# Nanobody design against a Burkholderiales response regulator

The target is a response regulator from Burkholderiales: MQPSASVDFQAKTAAQLSVARILIADDNVDAADTLAMLLETSRYETRTAYNGEQAVELAQSFHPDLAILDINMPVMDGYEACRRLKSMDGPTPILVALTGRGQPADKALARAAGFDIHLLKPTDGGELCRLVDRALADR

The starting nanobody, numbered sequentially along its chain: QVQLVESGGGLVQSGDSLRLSCTASGRNFRYADMGWYRQAPGKRRELVADIDPDGKTEYADSVKGRFTISRDNTKDTVYLQMNSLKPEDTAVYYCNAESEPYGRNYWGKGTQVTVSS

Structure prediction before any mutation:
């Protein structure tokens, strides 16, 4: 008799297929693509954007759980992209700023825009993956 | 889990003083940057004052000379003394703490400050 075992198995299989979704926005294409590859080997689904406007557009269909945004991007910078992502309907992704600038004024602007985490470049890929794991687990 | 709890907000008259407090729990914030931000209706949230673990402070230009931030690391508490309040200081005031390497920002739920003329 298979019906009840089949139902339980399908329910567990559907839950096991759920993967966290990571949006990466950085106008340095090689940096964005490299980070996306690293995160995918660590079991995350990724999408990349190369300016803030693309990031906001992608988020509307991709529905990220976490977004990593470079601050200095063309067309729309990371501060404005963050504000727009925070204002979208539905669950807000965890917002990580990745920047080469760490002065107090830069941190205050990132905090005010709504970033949850502010990281200085360069950041070790392994440490970034562990941070992503921790941030998603703490949601 | 982490909690930041603000207190001390209220309705006051122009020229009055208020003292805000924010107590952090659920994590050791002794080595964290802590600060106050505010958001008036229809405005973007902005820094008011920030204090690092060594006591170094930064202030928004609009509050310099009137507001003083301080911290008590033994109580995981940050304070904002607000003197010579003006109607334009009316806002929700949010406590912020940034903990540890790759620091995650934590926020309180905010406390309303209303300054009538």

All structures and binding changes here are computed rather than measured.

## The binder's loops and the target's basic patch

What happens with R27K, Y102M and R104Y, given that binder R27 has no steady contact, Y102 rests against target L131, and R104 against target I117?

Predicted binding improves, and this becomes the working design. K27 also lacks a steady contact, M102 lies against target R134 and A135, and Y104 covers target D116 and I117. Broader CDR3 packing may help, but no single replacement can be credited.

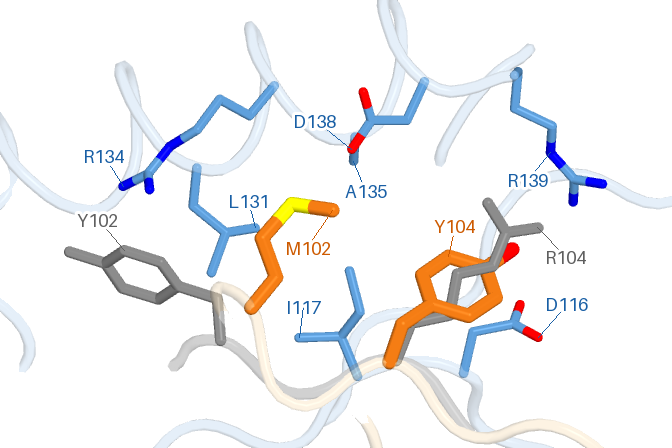
Y102M and R104Y, with old side chains gray, new ones orange, and target residues including D116, I117, L131, R134 and A135 blue. Each close-up shows one of several predicted models, with close polar atoms joined by dashes; a bond that most other predictions lack is treated as absent in the text.

Binder D33 forms salt bridges with target K107 and R111, E58 grazes target P104, and N105 hydrogen-bonds to target R111 and the D116 backbone. How do D33E, E58F and N105Y fare together?

They come out far behind in the prediction and are dropped. The binder cannot be placed reliably, so disruption of the polar contacts around target R111 is only a possible cause.

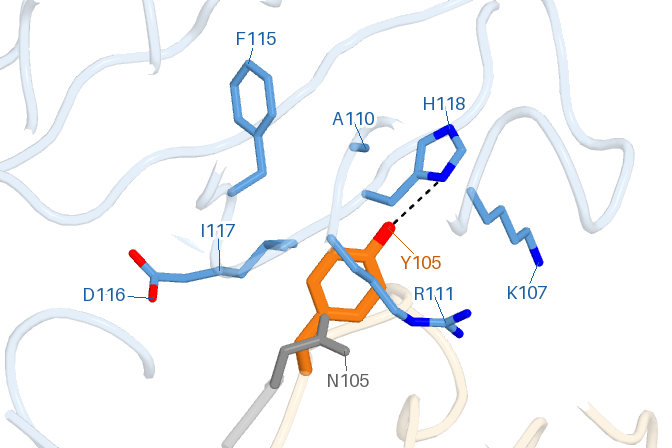
N105Y among target residues including K107, R111, F115 and D116.

What does E98A do, where binder E98 forms salt bridges with target K107 and R111?

It makes a much poorer predicted binder and is discarded. No trustworthy complex emerges. Alanine has neither charge nor reach, suggesting that the glutamate anchors the binder to this basic patch.

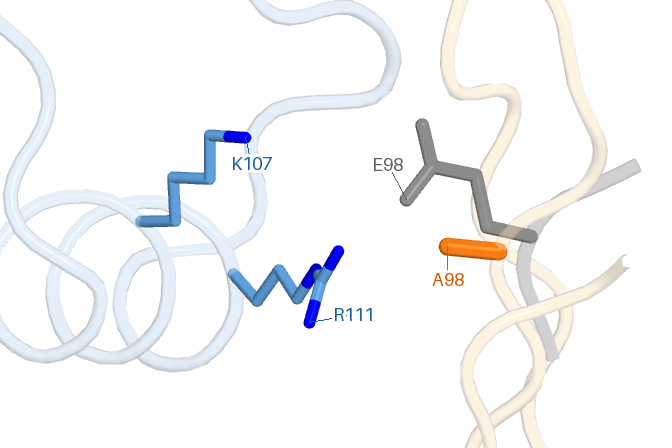
E98A beside target K107 and R111.

Binder K56 has no lasting contact, while M102 touches target R134 and A135. What follows from K56S with M102I?

The pair outperforms the working design in silico, and both are kept. S56 has no steady partner either, while I102 touches target L131 as well as R134 and A135. The branched hydrophobic side chain probably fits this helix surface better, although the step does not isolate it.

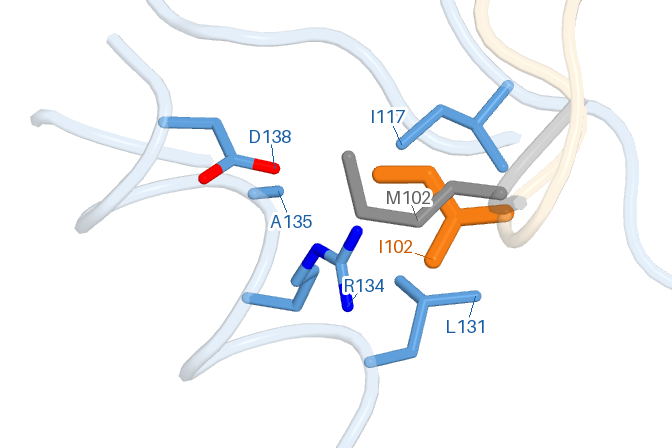
M102I with target I117, L131, R134, A135 and D138.

Binder D33 and E98 both pair with target K107 and R111. What if they trade lengths through D33E and E98D?

Predicted binding is sharply reduced, so neither is adopted. There is no dependable pose to inspect. Since charge is preserved, the placement of one or both carboxylates probably matters.

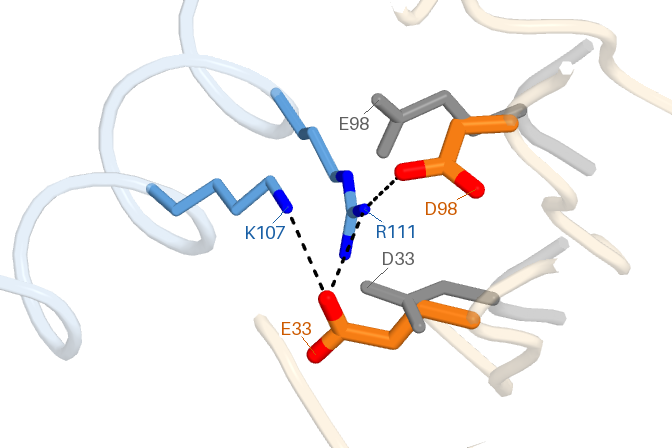
D33E and E98D near target K107 and R111.

## Around target R134 and R111

Binder P101 rests against target R134. How does P101D compare?

It is computed to be favorable and joins the working design. D101 forms a salt bridge with target R134, which apparently outweighs any repulsion from nearby target D138.

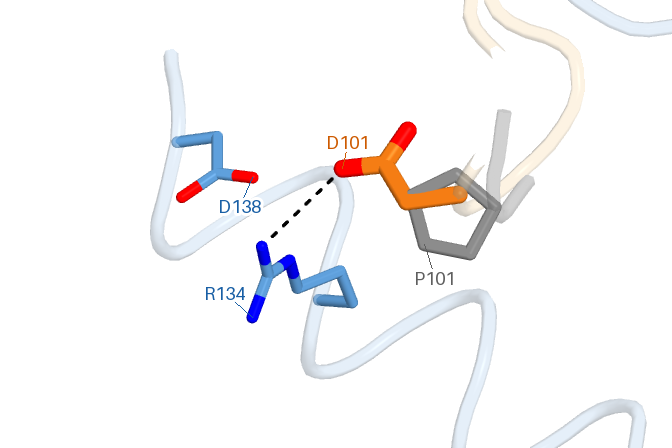
P101D with target R134 and D138.

What comes of D33F and E98F, which put aromatic rings in place of the acids paired with target K107 and R111?

The variant underperforms badly in silico and is set aside. Its position on the target is uncertain. Rings can stack against basic side chains, but here they seem a poor substitute for opposite charges.

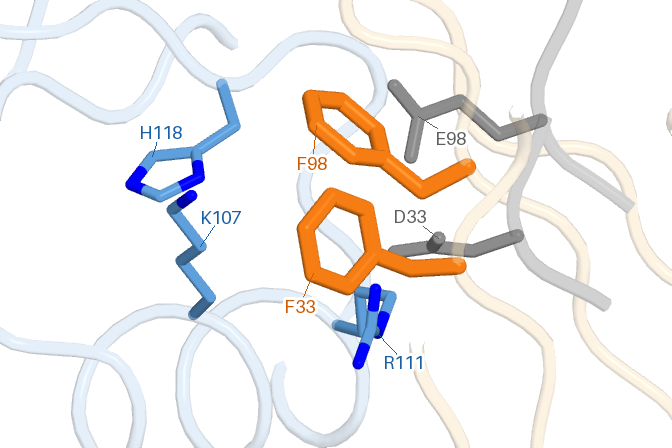
D33F and E98F with target K107, R111 and H118.

Binder N96 only brushes target R111. What is the effect of N96V?

The result is a better predicted binder, and V96 is carried forward. Valine sits against target R111. Elsewhere, hydrogen bonds appear from binder Y37 to target R111, binder R45 to the target A112 backbone, and binder N105 to the target F115 backbone, while binder D33 loses its salt bridge to R111. A small nonpolar neighbor may settle the arginine into a position that suits the surrounding interface.

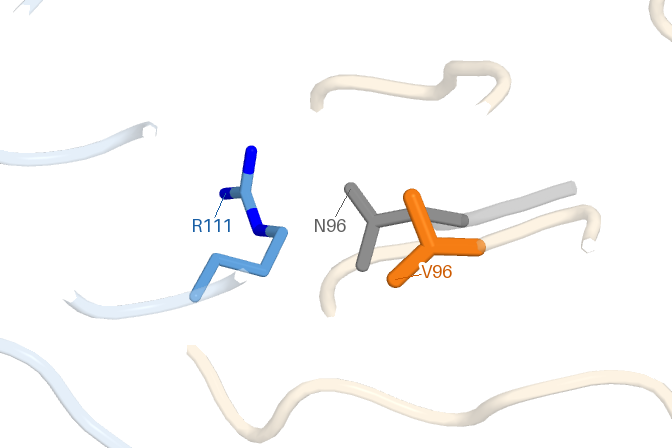
N96V next to target R111.

Binder I102 lies across target L131, R134 and A135. How does I102S fare?

It falls far behind in the prediction, so I102 stays. Serine still touches target R134 and hydrogen-bonds to target D138, but gives up L131 and A135. Binder Y104 gains contact with target I94, while binder R45 loses its bond to target A112. The new polar contact probably cannot repay the lost hydrophobic packing.

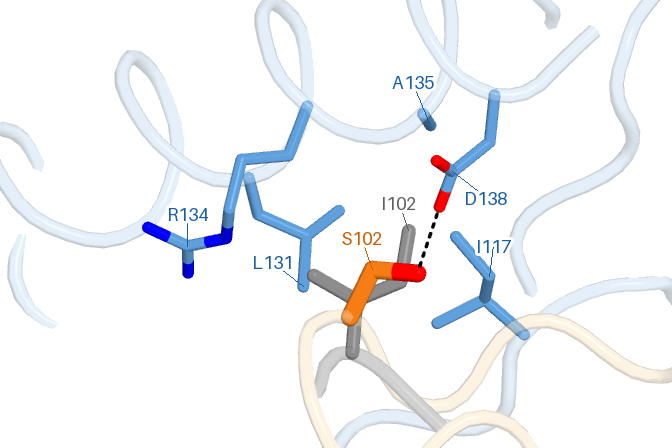
I102S with target I117, L131, R134, A135 and D138.

What about E98Y, which exchanges the acid bridging target K107 and R111 for a ring bearing a hydroxyl?

This replacement is computed to be strongly unfavorable and is not kept. No reliable binding arrangement is found. As with alanine, the missing negative charge is a likely cause.

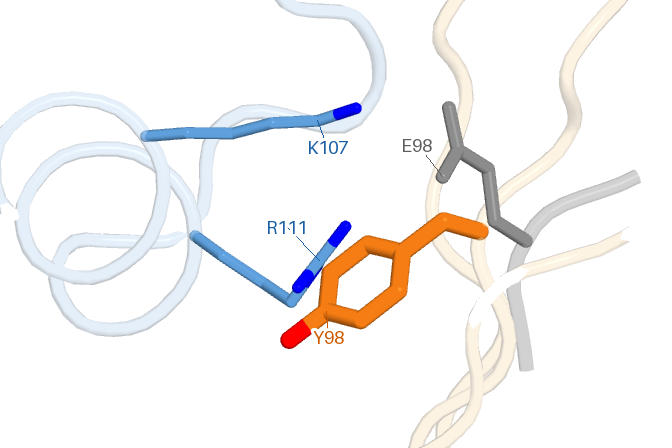
E98Y alongside target K107 and R111.

I102V trims one carbon from the side chain touching target L131, R134 and A135. What does the prediction say?

Predicted binding is greatly reduced, and the working design keeps isoleucine. Valine reaches only target R134. Together with the serine result, this suggests that the position needs enough nonpolar bulk to span the patch.

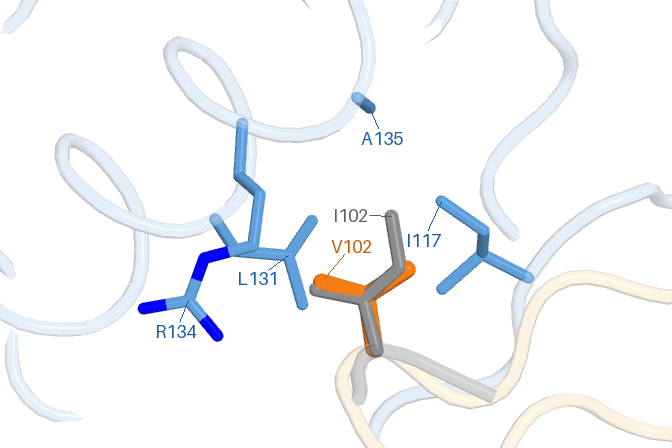
I102V with target I117, L131, R134 and A135.

## CDR3 along target D116, I117 and the basic patch

Binder E98 pairs with target K107 and R111, D101 pairs with target R134, and Y104 covers target D116 and I117. How does a step combining E98Q, D101Y and Y104R turn out?

It yields a much poorer predicted binder, and none of the three is retained. Q98 hydrogen-bonds to target K107, Y101 leans on target R134, and R104 touches target I94 and I117 while pairing with D138. Binder D33 regains its salt bridge to target R111 and binder Y106 bonds to target D138, but binder Y37 loses its hydrogen bond to R111. Losing the salt bridges at 98 and 101 plausibly outweighs the gains, though the effects cannot be separated.

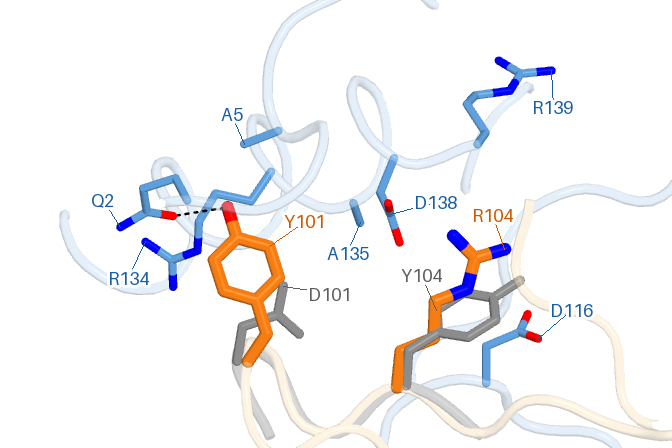
D101Y and Y104R among target residues including D116, R134, A135 and D138.

Binder G103 skims target D116 and I117, while N105 hydrogen-bonds to target R111 and the backbone of F115 and D116. What do G103K and N105F bring?

They underperform by a wide margin in silico and are dropped. K103 makes only glancing contact. F105 keeps the backbone-to-backbone bond with target D116 and spreads over target K107, R111 and F115 through H118, but the asparagine's side-chain bonds are gone. Binder Y37 and R45 lose their hydrogen bonds and V96 its packing, although D33 again pairs with target R111. Wider contact seemingly cannot replace this polar network, but either replacement could contribute.

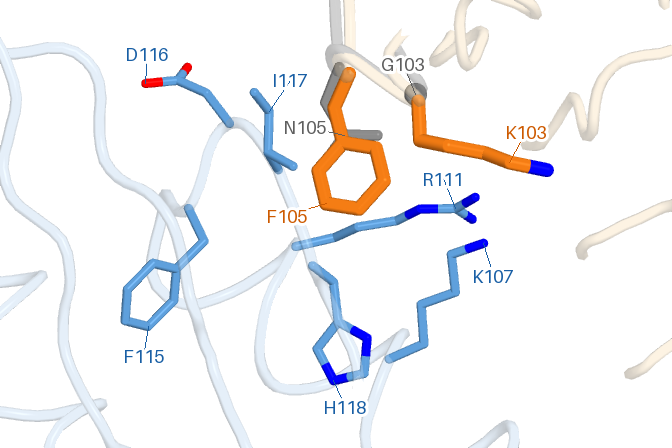
G103K and N105F with target K107, R111, F115, D116, I117 and H118.

Binder V96 sits against target R111, and Y104 against target D116 and I117. What happens when V96E and Y104D make both acidic?

The pair comes out far behind in the prediction, leaving the working design as it is. Without a credible pose, contacts cannot explain this. D104 might repel target D116, or E96 might crowd target R111.

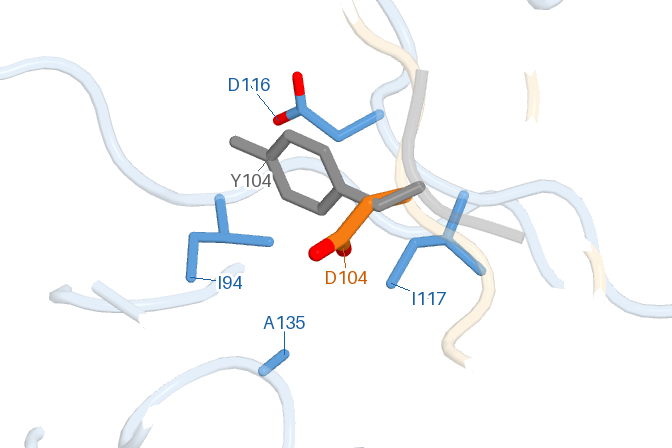
Y104D with target I94, D116, I117 and A135.

How does N105G fare, removing the side chain that bonds to target R111 and the F115 and D116 backbone?

Predicted binding is reduced, so N105 remains. Glycine holds only the backbone-to-backbone bond with target D116. Target R111 loses its hydrogen bond from binder Y37 and its contact with binder V96, but gains packing from binder E98 and a bond from the binder G103 backbone. Binder I102 also reaches target I117. These gains may partly cushion the loss of the asparagine.

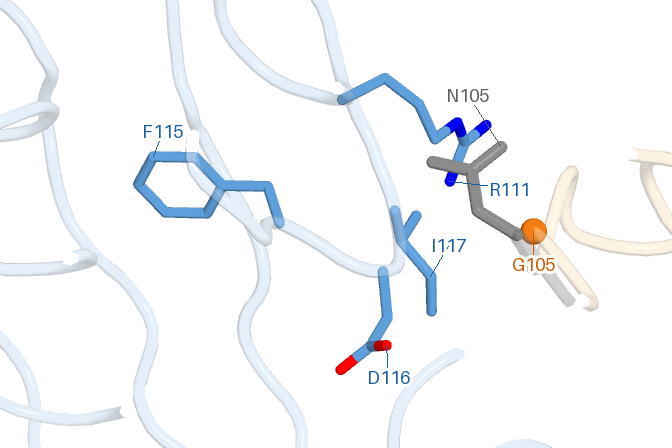
N105G with target R111, F115, D116 and I117.

What results from E98G, which removes the side chain paired with target K107 and R111?

The variant is a far poorer predicted binder, and E98 is retained. The complex cannot be modelled with confidence. Glycine may loosen the loop, but lost charge is the explanation it shares with alanine and tyrosine.

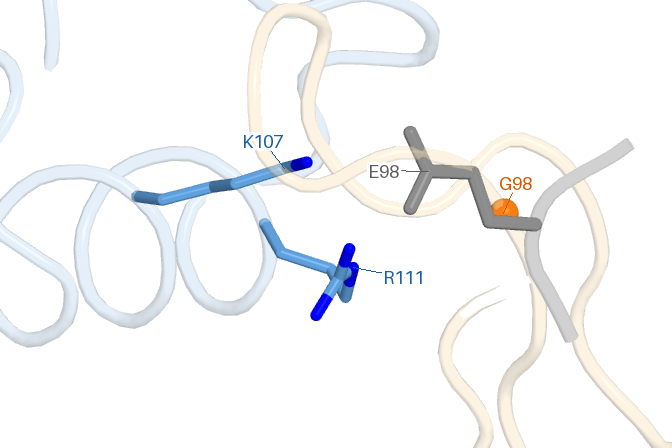
E98G near target K107 and R111.

## The whole interface

The best design carries R27K, K56S, N96V, P101D, Y102I and R104Y. It is a far better predicted binder than the start, with a confidently modelled interface.

Its sequence: QVQLVESGGGLVQSGDSLRLSCTASGKNFRYADMGWYRQAPGKRRELVADIDPDGSTEYADSVKGRFTISRDNTKDTVYLQMNSLKPEDTAVYYCVAESEDIGYNYWGKGTQVTVSS

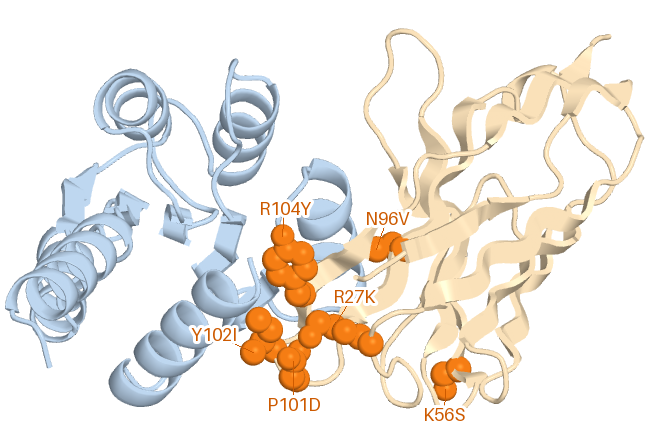
The final complex, with the target pale blue, the binder pale orange, and side chains that differ from the start as orange spheres.

The predictions favor a binder organized around target R111. Glutamate at binder position 98 pairs with target K107 and R111, a compact valine at 96 rests against that arginine, and asparagine at 105 links it to the target's F115 and D116 backbone. In the framework, binder Y37 and W107 also flank R111, while binder R44, R45 and L47 meet target E80, A112 and A108 respectively, though none of these framework positions is varied.

Farther along CDR3, the predictions favor aspartate at 101 opposite target R134, and isoleucine at 102 spanning target L131, R134 and A135. Tyrosine at 104 covers target D116 and I117, and binder K27 pairs with target D138 in the final model, but neither is tested alone.

The changes to avoid, by these predictions, are removing the charge at 98, shrinking the side chain at 102, and giving up the side-chain hydrogen bonds at 105. Even conservative replacements deserve caution, since reach appears to matter here along with charge and polarity.